Minibinder designs against M1-637

The target is M1-637 from Paenibacillus.

Target sequence: MSSNLDVVIQRISAFKVAALTARAPFAELGDEVRRQWQQVQQNVPENHSGRLNADMGYVLTPQWTVVEENGSTAVKVGVKVSSWNEVPDSLERIEVPEGEYAVTRFQGDRERLNTIYDDLFAWLDCNGYERNTTEGVYWIESNRLKPVNPFDIPSAEIQKFDYDIAIAIVQK

Starting binder sequence: MTEKEERNYKKRAVQYEVELSINIGSPLALLSMTEEDIREKIRRAMKRLGVDDPEMLEELMEIFLEDKKKMEEKAQ

The predicted pose of the binder on its target:
Amino acid sequence: MSSNLDVVIQRISAFKVAALTARAPFAELGDEVRRQWQQVQQNVPENHSGRLNADMGYVLTPQWTVVEENGSTAVKVGVKVSSWNEVPDSLERIEVPEGEYAVTRFQGDRERLNTIYDDLFAWLDCNGYERNTTEGVYWIESNRLKPVNPFDIPSAEIQKFDYDIAIAIVQK
Amino acid sequence: MTEKEERNYKKRAVQYEVELSINIGSPLALLSMTEEDIREKIRRAMKRLGVDDPEMLEELMEIFLEDKKKMEEKAQ
């Protein structure tokens, strides 16, 4: 079976994410993402008038090296919104800039998860791209919340994945 | 900036590169990785960043093996 790595280069317009930061030691980060997701979902529920792509939940990962005291790592977890109207002040207002992205859909198990990002990085290199490491540039993981929301499955129990990966790129 | 501080930043950069290759938001791949798998990820990260430091490789191995152990204990 092939790697299931179909990559499309796509220009994505700027958009807004109402988010919370999941910050924890690396080994604990999966559970922390789930905790912060629950808070995001409570504050901007599926039927919120400003929420876009309501069947999706987003994890935004800094593409630049993040230095945190105590060795923690941080990502943003959130929902796409059309405006900041009626978004609680407790949520962060993330403006994702317009940019070029390498986009692929990851469907696989834990063993495939071990290799998919390395394969994607190699694909970029082989095709004349680099990751855009400018501060404020995130790669975007778009999680399908239905029929089974992965954020409802404890980190230690999830076995199968089906989400989109968009890595911001620049040409070499 | 001291040489020690510069090396520590470089080590953090390699560490972060490894974390990215595992998926920071859901680092579950670590549970399925062997010790050899982890070592190879660190080597690849060091190569991508132009870092040639065998002692750093072993330092990072200790860090990720401890992370894996913590995750295994939680998973029971």
């Amino acid at each position: 079976m092939s790697s299931n790595l179909d990559v499309v280069i796509q220009r994505i317009s700027a958009f807004k994410v109402a988010a919370l930061t999941a910050r924890a030691p690396f080994a604990e980060l999966g559970d922390e993402v789930r905790r912060q997701w629950q808070q995001v979902q409570q504050n901007v529920p599926e039927n919120h008038s400003g929420r876009l792509n309501a069947d999706m939940g987003y994890v935004l990962t800094p593409q630049w090296t993040v230095v945190e005291e105590n060795g923690s790592t941080a990502v943003k977890v959130g929902v796409k919104v059309s405006s900041w109207n009626e978004v609680p002040d407790s949520l962060e207002r993330i403006e994702v800039p317009e940019g070029e992205y390498a986009v692929t859909r990851f469907q696989g198990d834990r063993e495939r998860l071990n290799t998919i990002y390395d394969d994607l990085f190699a694909w970029l290199d082989c095709n004349g791209y680099e990751r855009n490491t400018t501060e404020g540039v995130y790669w975007i993981e778009s999680n399908r919340l239905k029929p089974v929301n992965p954020f409802d499955i404890p980190s230690a129990e999830i076995q199968k994945f089906d989400y989109d990966i968009a890595i911001a790129i620049v040409q070499k | 900036m001291t040489e020690k501080e510069e090396r520590n930043y470089k080590k953090r950069a390699v560490q972060y590169e490894v974390e990215l290759s595992i998926n920071i938001g859901s680092p579950l791949a670590l549970l399925s990785m062997t010790e050899e798998d982890i070592r190879e990820k660190i080597r690849r990260a060091m190569k991508r960043l132009g870092v040639d430091d065998p002692e750093m490789l072993e330092e990072l191995m200790e860090i990720f093996l401890e992370d894996k152990k913590k995750m295994e204990e939680k998973a029971q």

All structures and binding changes described here come from computational prediction, and none has been observed experimentally.

The first trial makes the substitution S26R in a binder loop, where the serine only grazes target R34, L113 and F161. Introduced into this binder, S26R is predicted to improve binding. The arginine hydrogen bonds to target N143, probably because it can reach a polar partner too distant for serine. On the binder's first helix, Y9 and R12 also shift their contacts with target V66 and V67. This variant becomes the current lead.

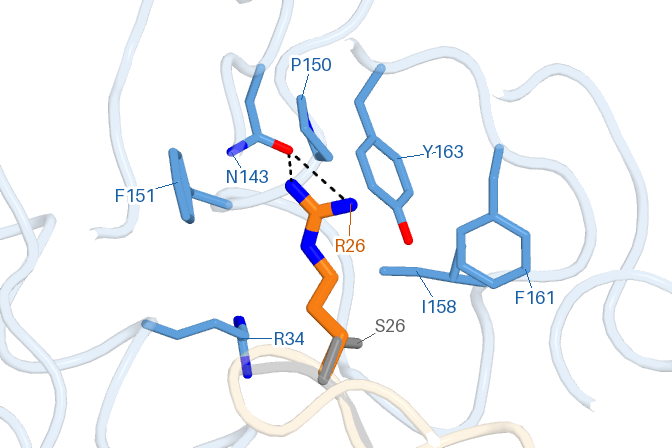
S26R near target R34, N143, F161 and Y163, with the old side chain in gray, the new one in orange and target residues in blue. Here and below, any dashes link polar atoms that lie close in one sampled model; a bond that most other predictions lack is treated as absent in the text.

The second trial makes E40K in the binder's third helix, where the glutamate has no stable contact with the target. The predicted verdict is neutral for binding. The lysine finds no partner either, which likely explains why reversing the charge matters so little. It is not carried forward.

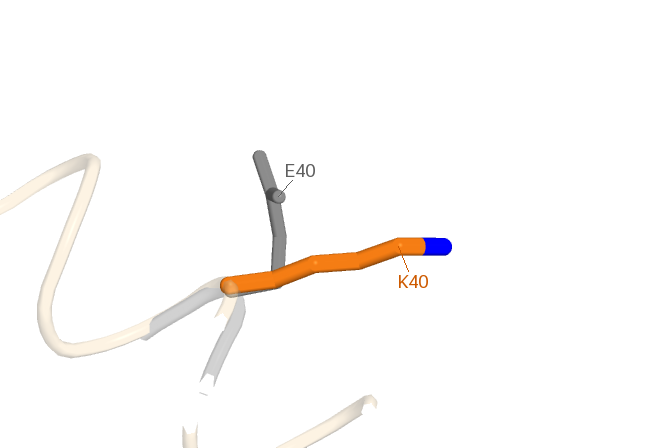
E40K, with no target residue near enough to draw.

The third trial, Y16K, replaces a first-helix tyrosine that hydrogen bonds to target T65 and the P62 backbone while lying against T65, V66, V67 and T73. In silico, its affinity is on par with the current lead. The lysine packs only on V66 but preserves hydrogen bonds to P62 and T65, which may make up for the missing ring. The tyrosine stays.

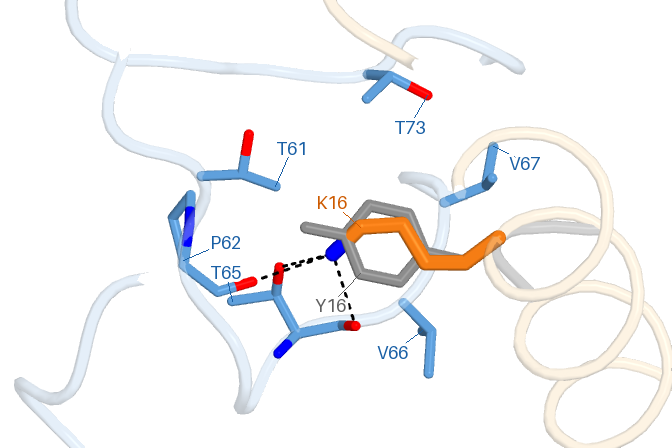
Y16K beside target P62, T65, V66, V67 and T73.

The fourth trial is E19V+L20F, again on the first helix. Binder E19 rests against target F26 and hydrogen bonds to T73, while binder L20 touches target W139. With both substitutions in place, the binder is predicted to underperform the current lead. The valine keeps the F26 contact but cannot form the hydrogen bond, and the phenylalanine reaches target F121 as well as W139. Either the loss of a polar group or the added bulk could be responsible, and the pair is dropped.

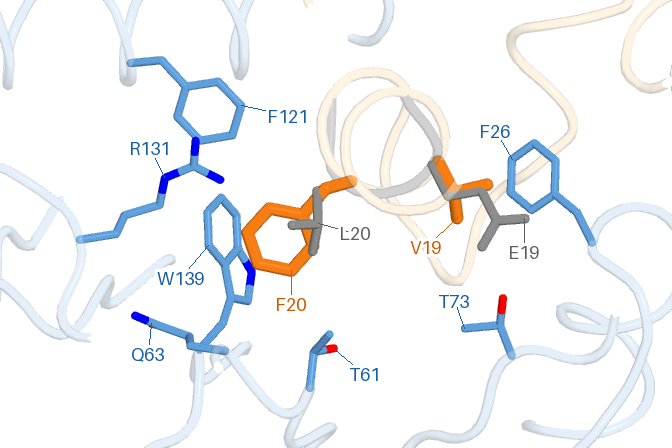
E19V+L20F among target F26, T73, F121 and W139.

The fifth trial, E19K+L20I, alters the same two residues, which contact target F26, T73 and W139. In this variant, the binder's modelled hold on the target is far weaker. The lysine still touches F26 and hydrogen bonds to T73, and the isoleucine meets F121 and W139, but binder Y9 and R12 lose contacts with target V66 and V67. A T73 hydrogen bond is apparently not enough. Both pairs remove the acid at 19 and reshape position 20, so either change may unsettle the helix. E19 and L20 remain.

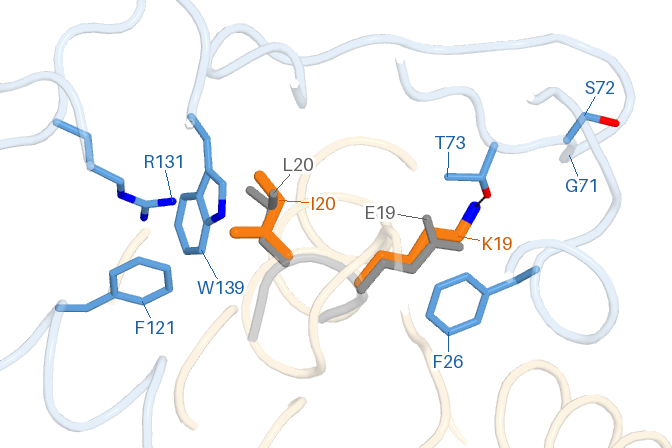
E19K+L20I near target F26, T73, F121 and W139.

The sixth trial combines L28F+K41R. Binder L28, in the second helix, lies against target S155, I158 and F161. Binder K41, in the third, hydrogen bonds to the target's N114 backbone and forms a salt bridge with D118. Under these substitutions, the interface is expected to be neither stronger nor weaker. The phenylalanine trades S155 for target R110 and L113, while the arginine keeps the backbone bond but touches D118 without the salt bridge. Gains and losses may cancel, and neither substitution is kept.

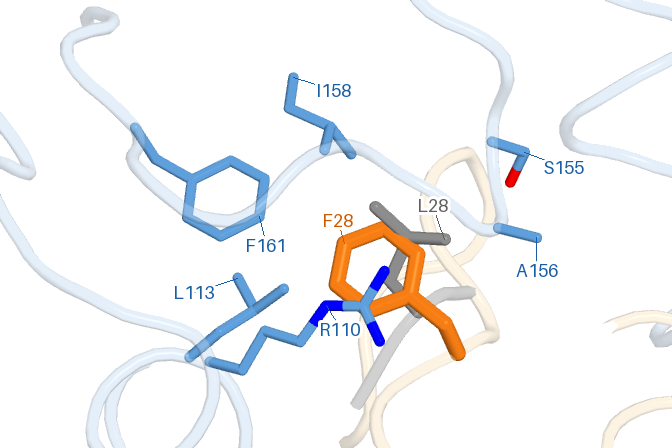
L28F among target R110, L113, S155, I158 and F161.

The seventh trial makes Q15Y, where the binder's first-helix glutamine rests on target V67. Once introduced, the tyrosine is predicted to impair binding severely. It only brushes target F26, G71 and T73. Binder R12 loses its backbone hydrogen bond with target V67, and both Y9 and R12 leave V66, although Y9 picks up V67. The ring may disturb how the helix meets this target loop while offering little packing in return. Q15 is retained.

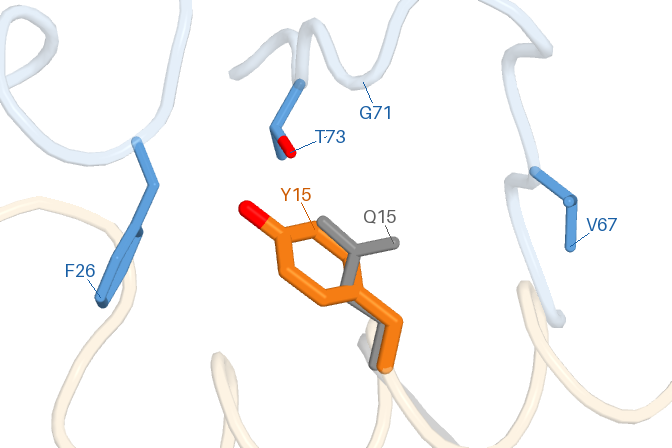
Q15Y near target F26, V67, G71 and T73.

The eighth trial is E17R+M71R. Binder E17, in the first helix, forms a salt bridge with target R131, and binder M71, in the fourth, sits against target A27. The computed verdict is strongly destabilizing for binding. No reliable bound arrangement emerges, so there are no new contacts to interpret. Repulsion between binder R17 and target R131 is plausible, as is a poor fit for a charge beside the nonpolar A27, but the trial cannot separate them. Both are discarded.

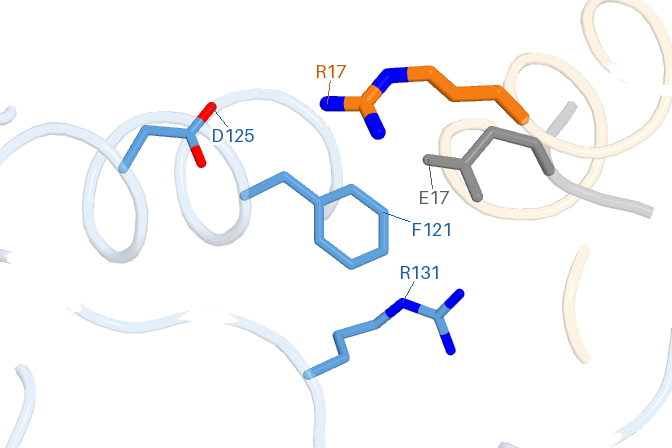
E17R near target F121, D125 and R131.

The ninth trial makes N23G+L28V. The binder's loop residue N23 lies on target Y117 and hydrogen bonds to Y117 and Y163, while binder L28 contacts target S155, I158 and F161. In silico, affinity improves over the current lead. The glycine scarcely touches the target, and the valine settles against target R110, A156 and I158. Binder R26 now packs on target L113 and hydrogen bonds to Y163, and binder P27 gains target A27, though binder I24 and A29 shed some contacts. Smaller side chains may let the loop seat R26 better, but neither substitution can be credited alone. Both join S26R in the current lead.

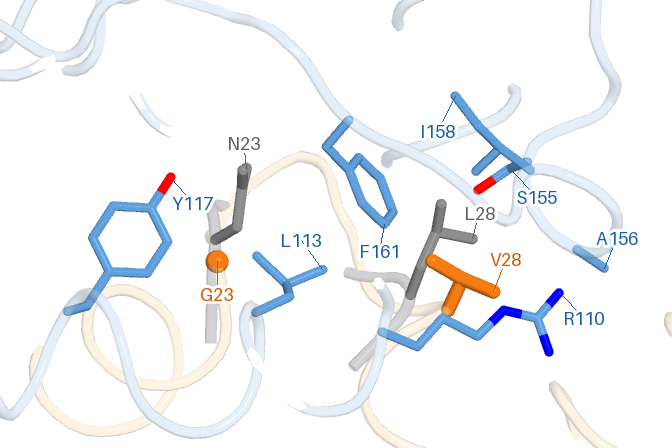
N23G+L28V among target R110, Y117, A156, I158 and F161.

The tenth trial, R12L, replaces a first-helix arginine that lies along target V66, V67 and E69 and hydrogen bonds to the V67 backbone. With leucine in place, the binder is predicted to match the current lead. The leucine covers the same residues plus E68, and the hydrogen bond between the two backbones survives. Packing and backbone pairing seem to matter more here than charge. The substitution is not adopted.

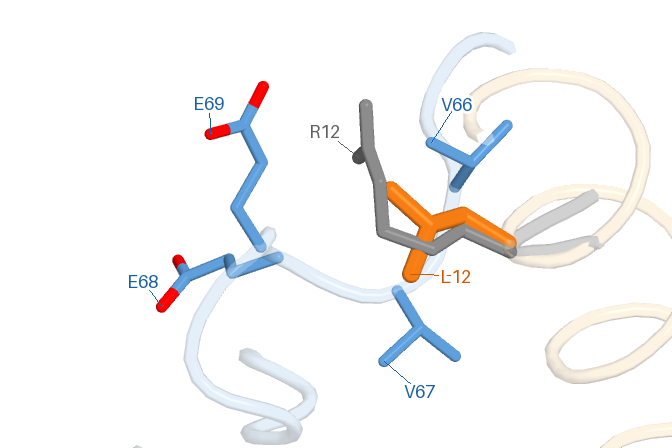
R12L along target V66, V67, E68 and E69.

The eleventh trial makes K74R in the binder's fourth helix, where the lysine forms salt bridges with target E28 and D31. The variant's modelled hold on the target is essentially unchanged. Arginine pairs only with D31, suggesting that one salt bridge serves about as well as two at this acidic patch. K74 stays.

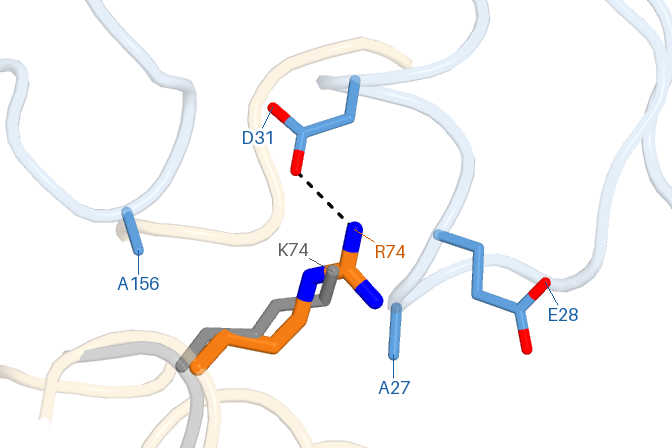
K74R near target A27, E28 and D31.

The twelfth trial is R48K in the binder's third helix. The arginine forms a salt bridge with target D118, packs on F121 and sits near the like-charged R131. Under R48K, the predicted interface becomes neither stronger nor weaker. The lysine loses the D118 and F121 contacts and remains close to R131. Binder S21 gains a hydrogen bond to target D118, which may compensate. The current lead is unchanged.

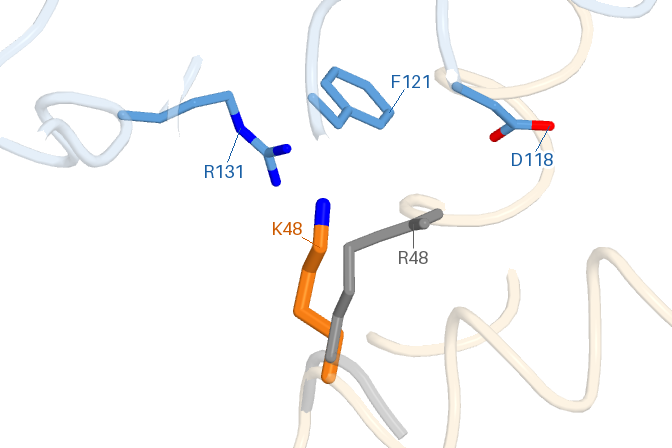
R48K near target D118, F121 and R131.

The thirteenth trial makes R12L+I24E. Binder R12 runs along target V66, V67 and E69, and the binder's loop residue I24 touches target T61 and T73. Together the substitutions have no appreciable predicted effect on binding. The leucine again preserves the backbone pairing. The glutamate packs on target L29 and T61 and hydrogen bonds to T73, so the threonine hydroxyl may help this site accept a polar group. Neither is carried forward.

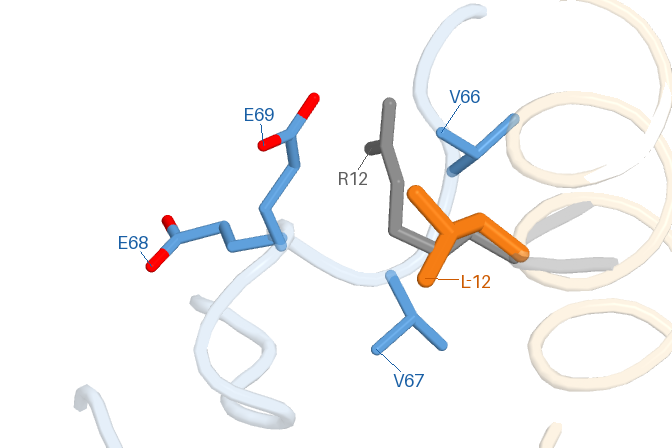
R12L beside target V66, V67, E68 and E69.

The fourteenth trial is Y16F+S32P. Binder Y16 packs on target T65, V66, V67 and T73 and hydrogen bonds to P62 and T65. Binder S32, in the second helix, touches target R110 and hydrogen bonds to its backbone. The computed verdict on the pair is neutral. Those hydrogen bonds disappear, but the phenylalanine adds packing on target Q63 and the proline on E111. Along with Y16K, this suggests that position 16 can work through either packing or polar contacts. The pair is set aside.

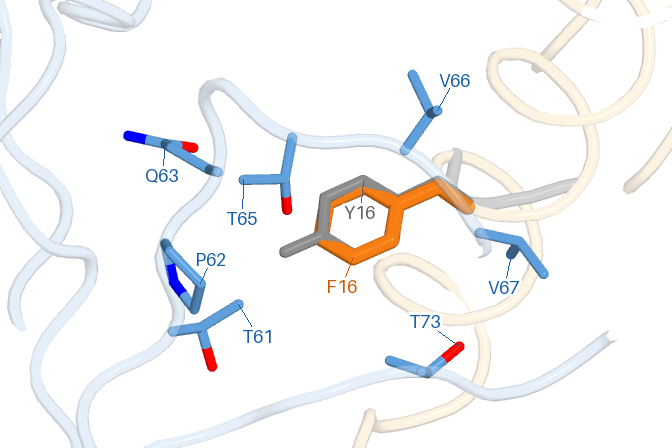
Y16F among target P62, Q63, T65, V66, V67 and T73.

The fifteenth trial, E17D, shortens the binder side chain that pairs with target R131. In silico, affinity is level with the current lead. Aspartate still makes the salt bridge, so the shorter reach appears to cost little. E17 is retained.

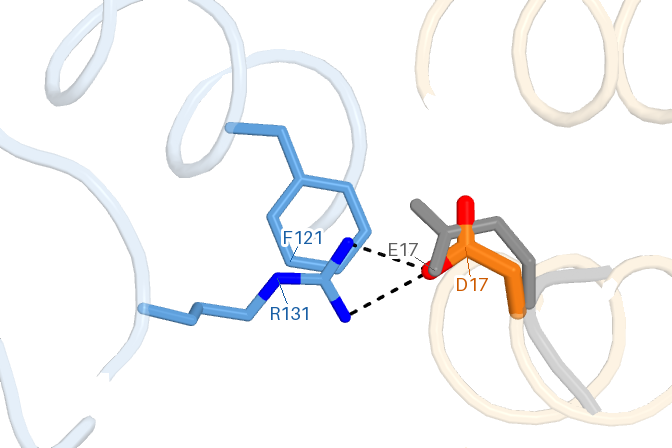
E17D near target F121 and R131.

The sixteenth trial makes R26E+A75R. In the current lead, binder R26 forms a salt bridge with target E141, hydrogen bonds to N143 and Y163, and packs on L113 and Y163. Binder A75, in the fourth helix, only skims target A156. With this pair in place, the binder is expected to underperform the current lead. The glutamate gives up that network for a salt bridge with target R34 and packing on I158 and F161. The new arginine touches A156 but lies near the positive R110 of the target. Losing the R26 network is a likely cost, though repulsion at 75 may contribute. Both are dropped.

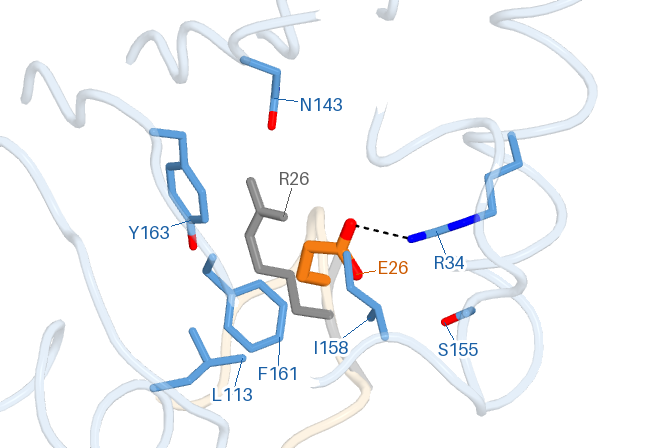
R26E among target R34, L113, N143, I158, F161 and Y163.

The seventeenth trial, R12L+E17M, replaces the binder arginine along target V66, V67 and E69 and the glutamate paired with target R131. The predicted hold on the target is about the same. The leucine behaves as before, while the methionine exchanges the salt bridge for packing on target F121. Binder R48 also loses its bridge to target D118 but no longer lies near R131. The salt bridge at 17 thus seems replaceable, and its loss alone probably does not explain E17R+M71R. The current lead stands.

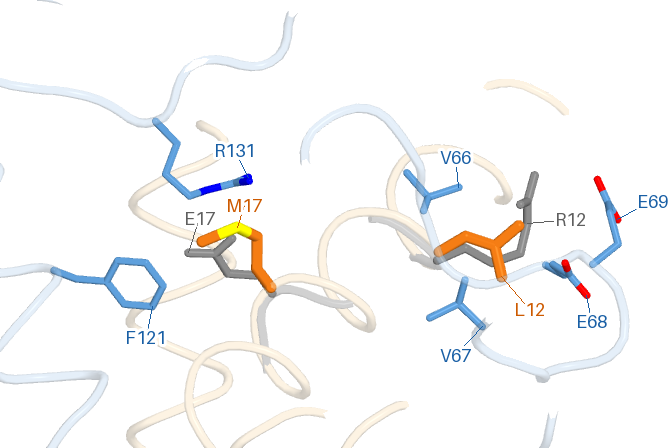
R12L+E17M near target V66, V67, E69, F121 and R131.

The eighteenth trial makes E17F+G23F. Binder E17 pairs with target R131, and binder G23 has only glancing contact with target F26 and Y117. Under these substitutions, the interface is predicted to become weaker. The ring at 17 lies against target F121 and R131, and the ring at 23 against L113, Y117 and Y163. Binder R26 loses its L113 packing and Y163 hydrogen bond, and binder P27 leaves target A27, reversing gains seen with N23G+L28V. The ring at 23 plausibly crowds R26, although E17F may share the blame. Neither is kept.

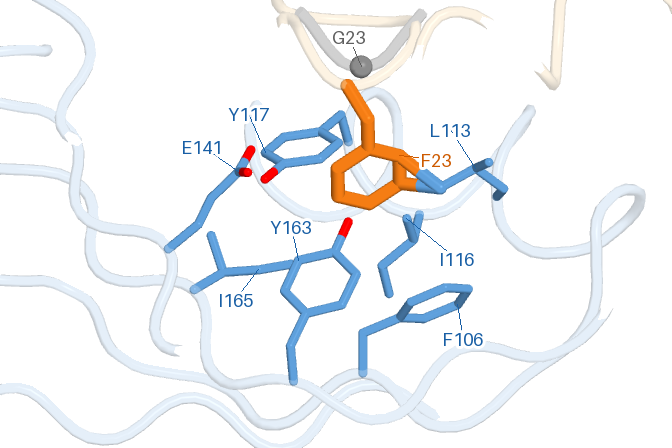
G23F among target L113, Y117, E141 and Y163.

The best design overall is S26R+N23G+L28V. It is predicted to bind far better than the starting binder, and its interface is modelled with confidence.

Final binder sequence: MTEKEERNYKKRAVQYEVELSIGIGRPVALLSMTEEDIREKIRRAMKRLGVDDPEMLEELMEIFLEDKKKMEEKAQ

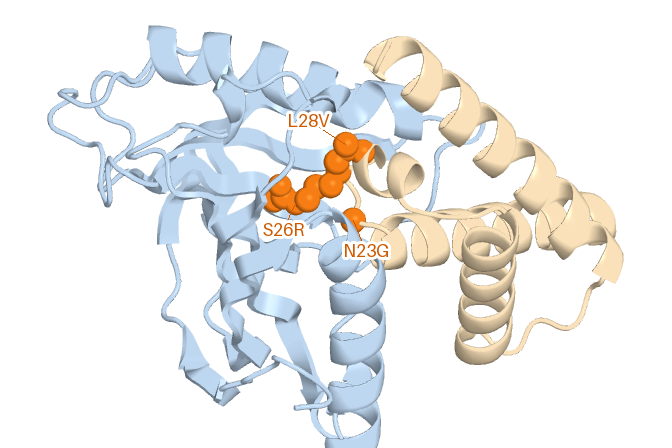
The final complex, with the target in pale blue, the binder in pale orange and side chains that differ from the start as orange spheres.

For this target, the predictions favor an arginine at binder position 26 that reaches target E141, N143 and Y163, together with glycine at 23 and valine at 28, two residues whose benefit appears as a pair. On the first helix, they favor keeping Q15, E19 and L20 against target V67, T73 and W139, and preserving the backbone pairing between binder position 12 and target V67. In the final model, binder E19, I22, P27, L30, F64 and D67 surround target F26, largely through packing that these trials leave untested. Binder K41, R44 and R48 supply positive charge to target D118, and binder K74 does so to target E28 and D31, with some tolerance for swapping lysine and arginine at 41, 48 and 74.

Binder positions 12, 16, 24, 32 and 40 accept quite different side chains without a predicted gain, and 17 accepts an acid or methionine. The predictions argue most directly against tyrosine at 15. On the evidence of paired substitutions, they also disfavor replacing E19 and L20 together, arginines at 17 and 71, an acid at 26 with arginine at 75, and aromatic rings at 17 and 23.